Binding the BAG domain of Arabidopsis thaliana BAG family molecular chaperone regulator 6

Target sequence: EIATVREQMGDVKKRIEALEASTDQHIEEKEIVVNGELVMNLLLKLDAVEGLHPSIREFRKALATELSSIQDKLDSLK

Starting nanobody, numbered sequentially along the chain: ELQLVESGGGLVQAGGSLTVSCAASGFTLRNFPIGWSRQAPGKERELVAMIAILGTIKYADTVEGRFTISRDNAKNTLYLQMNSLKPEDTAMYYCVAVLVRVRGSRLYLEPYWGQGTQVTVSG

The two are predicted to dock like this:
Amino acid sequence: EIATVREQMGDVKKRIEALEASTDQHIEEKEIVVNGELVMNLLLKLDAVEGLHPSIREFRKALATELSSIQDKLDSLK
Amino acid sequence: ELQLVESGGGLVQAGGSLTVSCAASGFTLRNFPIGWSRQAPGKERELVAMIAILGTIKYADTVEGRFTISRDNAKNTLYLQMNSLKPEDTAMYYCVAVLVRVRGSRLYLEPYWGQGTQVTVSG
């Protein structure tokens, strides 16, 4: 469960880093769409989290910031 | 099984510096949102600094510019370097790791806390 979210975020980050390092700039639109949908789904689930202690709410915000940063990078590859 | 153990607290004069440490066992810190919270007497626990899953670092406004959070992945240890300490920084400092769980269509944030290390700033 924990590994699943970590793996999804890590996998997307690794894919973006590989794409940014590639000298071949032709990126399949499907890959961008699939990773974008994954990031959006995680953002939606994260926004739906309720009942957090105040000191944990900042963790939710930080995770949302990381997901948004991934989304921005995916948008730049379009 | 999962443990977070803080150390390095103590008494320090205002304007001084102190580093607290948090050693983790039973899990790899790099893979979790992690951070430091503090609780002063009579107050609620507040987040001081954190490192999110992909390395994003955030600080509370009250400590930004004075405190530095860092992580040593080889030692599985989280640090908080505190500079320019003020009496209002006096608190019990807790290490926290946040487990992010997905069950069905819901996502849960589950904190695991250490026992804390006391930092007392006099003057």
């Amino acid at each position: 469960e924990i590994a699943t979210v970590r793996e999804q975020m890590g996998d997307v980050k690794k894919r973006i880093e590989a794409l940014e390092a590639s000298t071949d700039q032709h990126i399949e639109e499907k890959e961008i769409v699939v990773n974008g949908e994954l990031v959006m789904n995680l953002l939606l689930k994260l926004d739906a989290v309720e009942g957090l202690h105040p000191s944990i709410r900042e963790f939710r915000k930080a995770l949302a910031t990381e997901l948004s940063s991934i989304q921005d990078k995916l948008d730049s590859l379009k | 099984e999962l443990q977070l153990v803080e150390s390095g607290g103590g008494l320090v004069q205002a304007g001084g510096s102190l580093t607290v440490s948090c050693a983790a066992s039973g899990f790899t810190l790099r893979n979790f949102p992690i951070g430091w919270s503090r609780q002063a007497p009579g107050k609620e626990r507040e987040l001081v600094a954190m490192i999110a899953i992909l390395g994003t670092i955030k600080y509370a406004d009250t400590v930004e510019g004075r405190f530095t959070i860092s992580r040593d992945n080889a030692k599985n240890t989280l640090y908080l370097q505190m500079n320019s300490l003020k009496p209002e920084d006096t608190a019990m400092y807790y290490c926290v790791a946040v487990l992010v769980r997905v069950r069905g269509s819901r996502l849960y944030l589950e904190p695991y806390w250490g026992q804390g290390t006391q930092v007392t700033v006099s003057g």

The structures and outcomes below are all computed predictions, not laboratory measurements.

1. Problem: Is the Ile53→Leu/Leu107→Ile mutant predicted to bind worse than the starting nanobody, which serves as the first baseline? Solution: No, it is predicted to be equivalent. In the binder's CDR2, Leu53 keeps the contacts with target Met9, Leu63 and Glu66 and adds Arg6. In CDR3, Ile107 reaches target Val5 and Leu46 as well as Lys45 and Val49, while binder Leu109 loses target Ile56. Exchanging these similar hydrophobic side chains seems to rearrange the packing without improving it, and neither edit is kept.

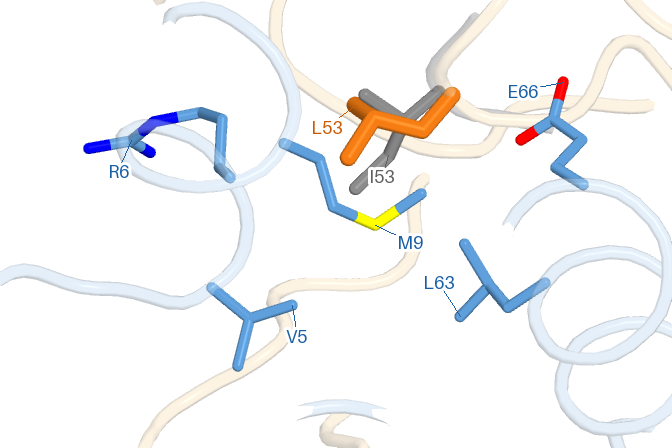
Ile53→Leu, with the old side chain in gray, the new one in orange, and target Val5, Arg6, Met9, Leu63 and Glu66 in blue. Only one of the repeated predictions is pictured each time, with dashes for its possible hydrogen bonds; the text goes by what most predictions agree on, which may be fewer bonds.

2. Problem: Is Asn31→Asp/Pro33→Leu/Val102→Ala worth synthesizing if the goal is tighter binding? Solution: Yes, likely so: predicted binding improves, and this mutant becomes the baseline. In CDR1, Asn31 only grazes target Arg6, whereas the negatively charged Asp31 rests against it and forms a salt bridge. Leu33 meets target Phe59 and Leu63 as proline does, but may fill that hydrophobic patch better. CDR3 position 102 stays marginal. Because the edits arrive together, none can take the credit alone.

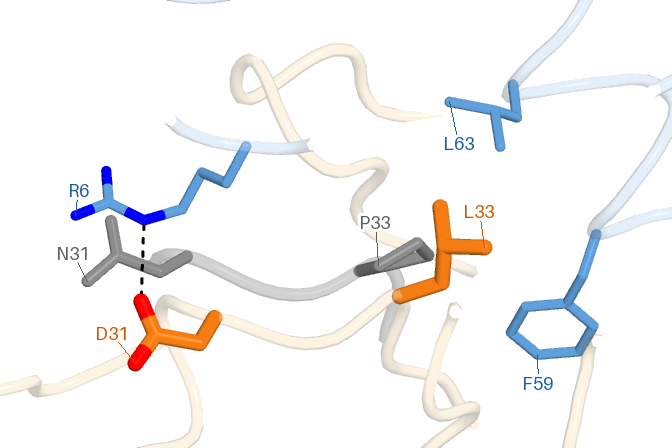
Pro33→Leu and Asn31→Asp beside target Arg6, Phe59 and Leu63.

3. Problem: Is predicted binding gained or reduced with Leu33→Met? Solution: Gained, so Met33 is carried forward. Like leucine, methionine lies against target Phe59 and Leu63, and binder Asp31 actually loses its packing against target Arg6. A flexible, unbranched side chain may settle more comfortably in this particular design, but the contacts do not explain the gain.

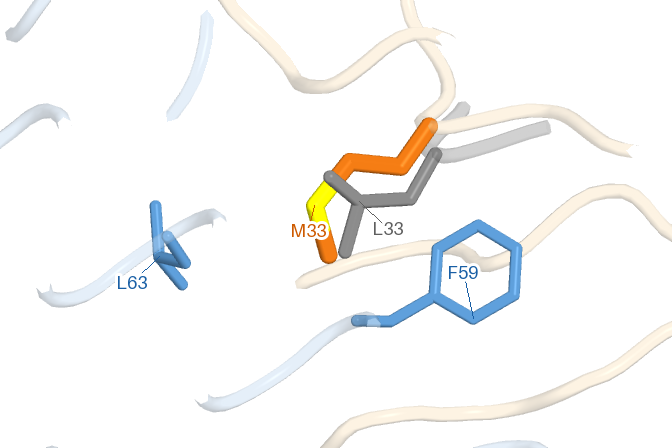
Leu33→Met beside target Phe59 and Leu63.

4. Problem: Does Met50→Val favor predicted binding or disfavor it? Solution: Neither, it seems. Met50 in CDR2 spans target Phe59 and Ala62, while the shorter valine reaches only Phe59. Binder Ala52 picks up target Ala62, and binder Lys58 hydrogen-bonds to target Thr65, which may make up the difference. The baseline retains methionine.

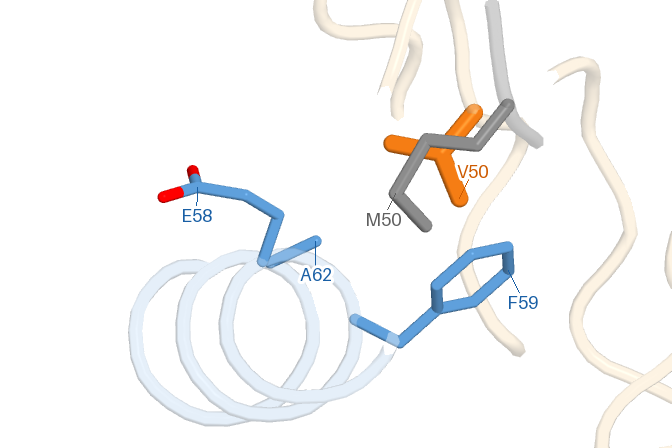
Met50→Val with target Glu58, Phe59 and Ala62.

5. Problem: True or false: relative to the baseline, Arg30→Glu is expected to favor binding. Solution: False; predicted binding is essentially unaffected. Arg30 in CDR1 hardly meets target Arg6, whereas glutamate makes a salt bridge and a backbone hydrogen bond with it. Pairing opposite charges looks attractive, but at an exposed site the cost of displacing water may cancel the benefit. Arg30 stays.

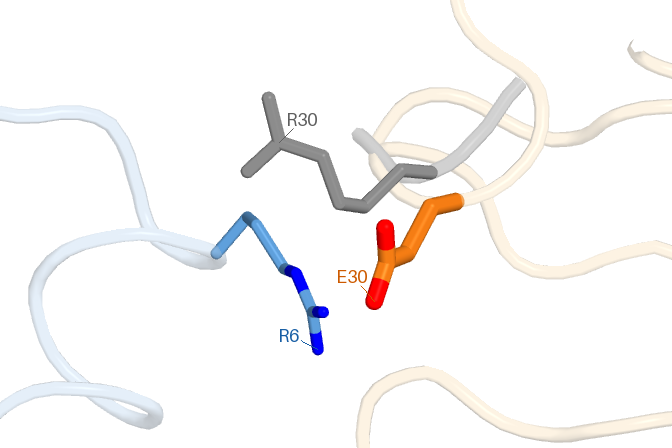
Arg30→Glu with target Arg6.

6. Problem: If we introduce Ala102→His, should we expect the binder to improve? Solution: No, expect no meaningful change. Alanine only brushes target Val5 and Lys45. The larger histidine sits against target Ile2 and Val5 and hydrogen-bonds to Gln8, yet these added contacts bring no evident advantage, and the edit is dropped.

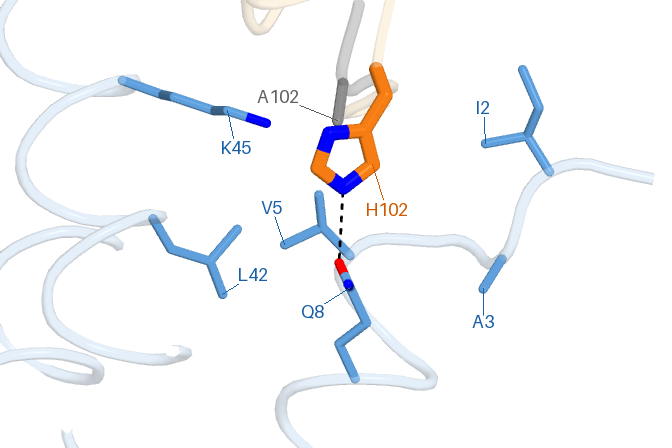
Ala102→His among target Ile2, Val5, Gln8, Leu42 and Lys45.

7. Problem: Is Arg30→Asp/Ile53→Leu/Arg106→Ser predicted to bind worse than the baseline? Solution: No, it comes out equivalent, and the baseline stands. Asp30 forms a salt bridge with target Arg6, as glutamate does at that position. Meanwhile Leu53 gives up target Met9, and shortening CDR3 Arg106 to serine removes a contact with target Ala48. The gains and losses may cancel, or each may simply matter little.

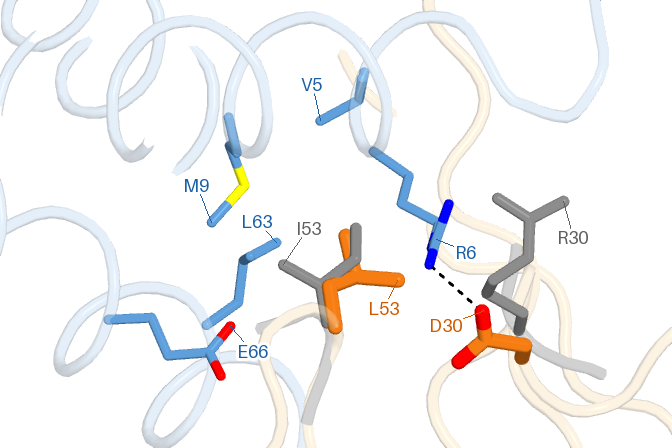
Ile53→Leu and Arg30→Asp with target Val5, Arg6, Met9, Leu63 and Glu66.

8. Problem: Is Met33→Leu/Ile53→Leu worth synthesizing for tighter binding? Solution: Probably not; predicted binding looks unchanged. Binder position 33 holds on to target Phe59 but loses Leu63. Position 53 trades target Met9 for Val5 while keeping Arg6, Leu63 and its backbone hydrogen bond to Glu66. Both sites remain hydrophobic and similar in size, which may be why the pair is tolerated. It is not adopted here.

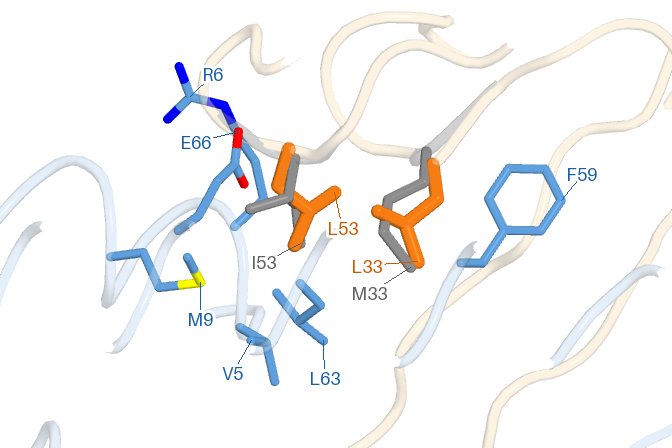
Met33→Leu and Ile53→Leu with target Val5, Arg6, Met9, Phe59, Leu63 and Glu66.

9. Problem: Is predicted binding gained or reduced with Ala102→Val? Solution: Gained, though only slightly, and the starting residue returns to the baseline. Valine skims target Leu42 in addition to the Val5 and Lys45 that alanine approaches. Elsewhere, binder Leu107 now meets target Val49, and binder Ala52 meets target Ala62. Since valine itself touches so little, its effect may be indirect, perhaps through the shape of CDR3.

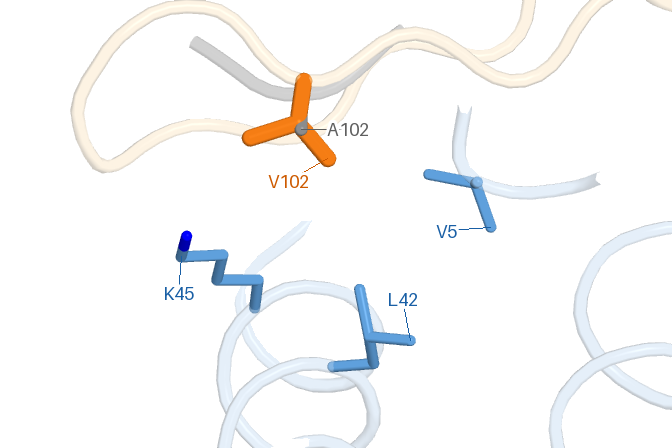
Ala102→Val near target Val5, Leu42 and Lys45.

10. Problem: Does Ile53→Phe/Val98→Ala favor modelled binding or disfavor it? Solution: Apparently neither, so the baseline is unchanged. Phe53 loses target Val5 but preserves the contacts with Arg6, Met9, Leu63 and Glu66. In CDR3, the smaller Ala98 still reaches target Phe59. Binder Asp31 gains a salt bridge to target Arg6, while framework Leu47 parts from target Phe59. The interface seems able to absorb these size changes together.

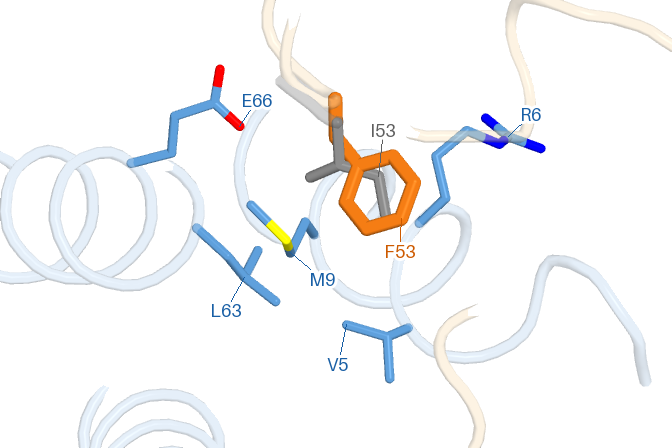
Ile53→Phe with target Val5, Arg6, Met9, Leu63 and Glu66.

11. Problem: True or false: Ala52→Ile/Lys58→Gln is expected to favor binding over the baseline. Solution: False; the prediction is about the same. Ile52 adds target Leu63 to alanine's contacts with Ala62 and Glu66, while Gln58 largely withdraws from target Ala62. Binder Gly55 and Thr56 also lose their backbone hydrogen bonds to target Glu66. Extra packing may offset a less well seated CDR2, and neither edit is retained.

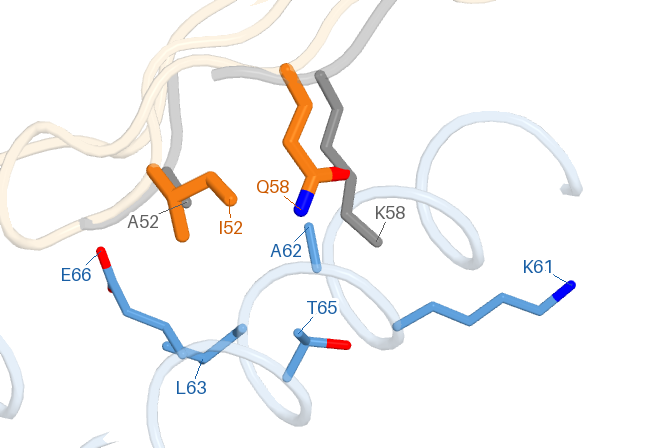
Ala52→Ile and Lys58→Gln with target Lys61, Ala62, Leu63, Thr65 and Glu66.

12. Problem: If we introduce Ala52→Leu, should we expect the binder to improve? Solution: No, expect a decline. Leucine touches target Ala62 and Glu66 just as alanine does, but binder Ile53 and Leu54 lose their backbone hydrogen bonds to Glu66. The added bulk probably shifts CDR2 off that carboxylate. Unlike isoleucine in the previous mutant, leucine gains no contact with target Leu63 in return. Ala52 stays.

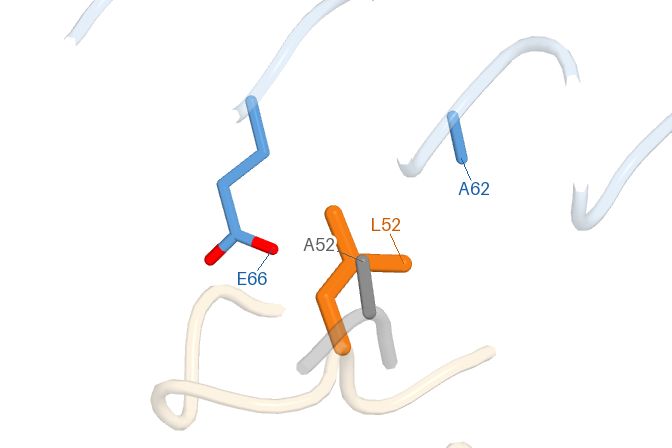
Ala52→Leu beside target Ala62 and Glu66.

13. Problem: Is the Met50→Asp mutant predicted to bind worse than the baseline? Solution: No, it is computed to be equivalent. Aspartate remains against target Phe59 and, like valine, loses Ala62. A charge beside a hydrophobic patch is often costly, so this position may be partly open to water, or a salt bridge gained between binder Asp31 and target Arg6 may compensate. Met50 is kept.

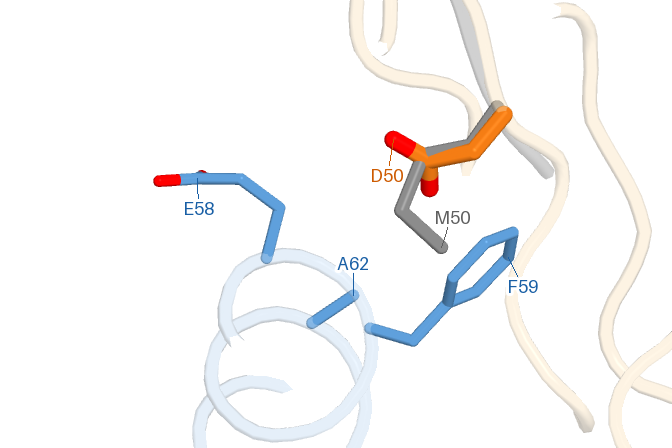
Met50→Asp with target Glu58, Phe59 and Ala62.

14. Problem: Is Leu54→Tyr/Pro111→Ile worth synthesizing for tighter binding? Solution: No, it is predicted to bind worse and is set aside. Tyr54 keeps leucine's contacts with target Met9, Lys13 and Glu66 but loses Ile70. Ile111 lies against target Ile56 as proline does, yet elsewhere in CDR3, Leu107 loses target Val49 and Leu109 loses target Arg60. The polar aromatic ring may fit poorly, or removing the rigid proline may loosen CDR3; this mutant cannot separate the two.

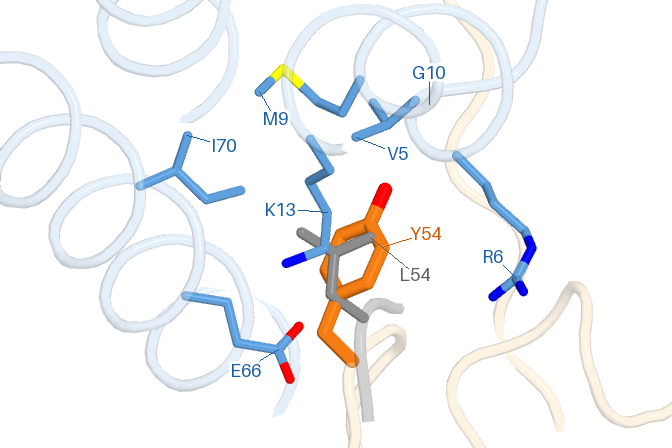
Leu54→Tyr among target Met9, Gly10, Lys13, Glu66 and Ile70.

15. Problem: Is predicted binding gained or reduced with Ile53→Leu/Gly104→Ser/Leu109→Phe? Solution: Neither; it is unchanged, and so is the baseline. Leu53 has the same partners as isoleucine, and Ser104 loses glycine's faint contact with target Lys45. Phe109 keeps target Leu52 and Arg60 and exchanges Ile56 for Leu46, Val49 and Phe59. Binder Leu107 loses Val49, so the ring may partly be taking over a neighbor's role.

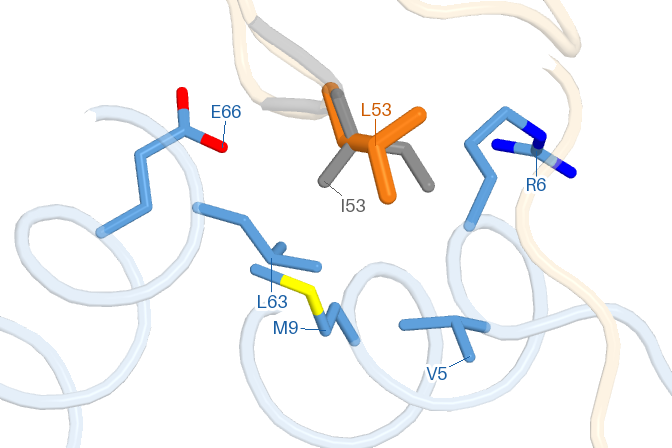
Ile53→Leu with target Val5, Arg6, Met9, Leu63 and Glu66.

16. Problem: Does Met33→Leu/Ile53→Leu, made on the current baseline, favor predicted binding or disfavor it? Solution: It favors it, and both edits are carried forward. Leu33 holds both target Phe59 and Leu63 this time. Leu53 loses target Met9 but keeps Val5, Arg6, Leu63 and Glu66. Target Arg6 also gains packing from binder Arg30 and a salt bridge from binder Asp31. The same pair is neutral in mutant 8, which differs only in having Ala102, so the benefit may depend on Val102 or partly reflect variation between predictions.

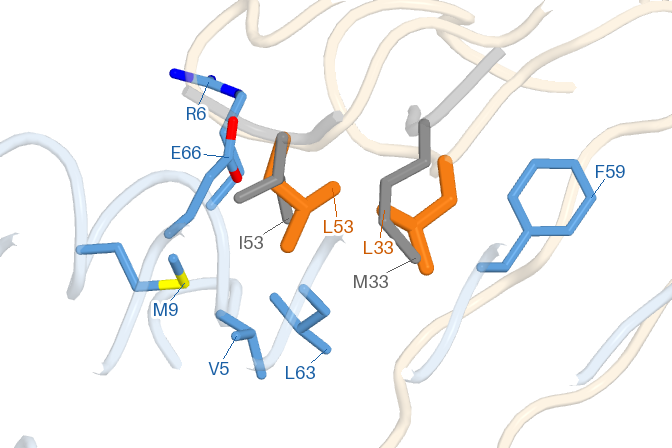
Met33→Leu and Ile53→Leu with target Val5, Arg6, Met9, Phe59, Leu63 and Glu66.

17. Problem: True or false: relative to the baseline, Leu53→Phe is expected to favor binding. Solution: False; predicted binding is unaffected. Phenylalanine retains leucine's partners and also reaches target Met9, but binder Arg30 no longer rests on target Arg6, and the Asp31 salt bridge disappears. There seems to be room for a ring without any net reward, so Leu53 remains.

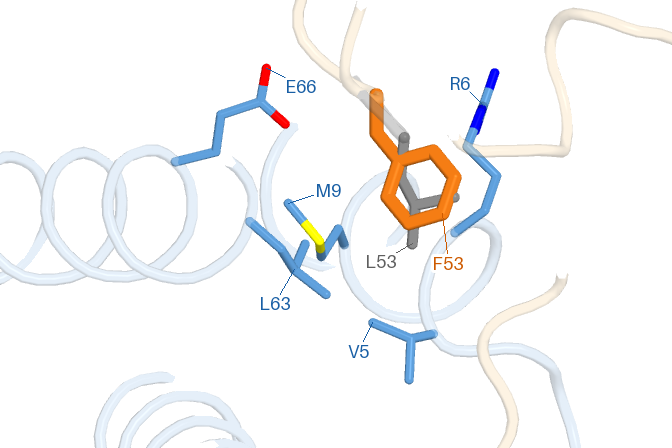
Leu53→Phe with target Val5, Arg6, Met9, Leu63 and Glu66.

18. Problem: If we introduce Arg103→Ser/Gly104→Ser, should we expect the binder to improve? Solution: No, expect a slight decline. In CDR3, Arg103 has no lasting target partner, whereas Ser103 makes a backbone hydrogen bond to target Lys45, as position 104 does before and after the edit. Farther away, binder Asp31 loses its salt bridge to target Arg6, and binder Leu33 loses target Leu63. Altering this loop may shift how the nanobody sits, though neither edit is tested alone. Both are dropped.

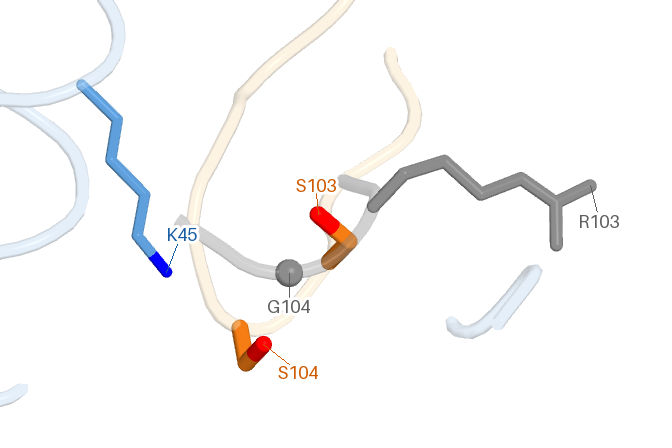
Arg103→Ser and Gly104→Ser beside target Lys45.

The best design overall is mutant 16: ELQLVESGGGLVQAGGSLTVSCAASGFTLRDFLIGWSRQAPGKERELVAMIALLGTIKYADTVEGRFTISRDNAKNTLYLQMNSLKPEDTAMYYCVAVLVRVRGSRLYLEPYWGQGTQVTVSG

It differs from the start by Asn31→Asp/Pro33→Leu/Ile53→Leu and is predicted to bind far better, with moderate confidence in the modelled interface.

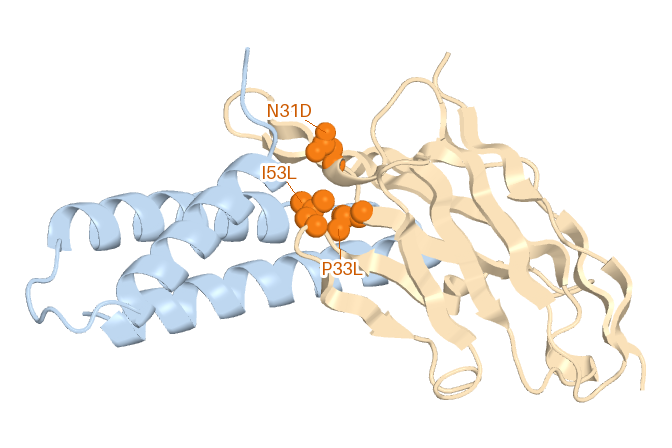
The whole final complex, with the target in pale blue, the binder in pale orange and the side chains that differ from the start as orange spheres.

The predictions favor a binder that covers this target's hydrophobic helical surface. Target Phe59 and Leu63 are central, met by binder Leu33, with Leu47, Met50, Val96 and Val98 around Phe59 and Leu53 and Val100 against Leu63. Leucine or methionine suits position 33, depending on the surrounding sequence. Position 53 accepts isoleucine, leucine or phenylalanine, and position 50 is tolerant. In CDR3, Leu107, Leu109 and Pro111 extend the cover to target Leu46, Val49, Leu52 and Ile56, and valine is slightly preferred to alanine at 102.

On the polar side, the favored designs keep the backbone of binder residues 53 to 56 hydrogen-bonded to target Glu66, with a small alanine at 52. They also place Asp31 near target Arg6, although that edit is never isolated, and a further acid at binder position 30 adds no clear benefit. The predictions disfavor leucine at binder position 52, the Leu54→Tyr/Pro111→Ile pair and, mildly, paired serines at 103 and 104. Extra contacts alone often earn nothing, so weigh each edit by what it preserves across the whole interface.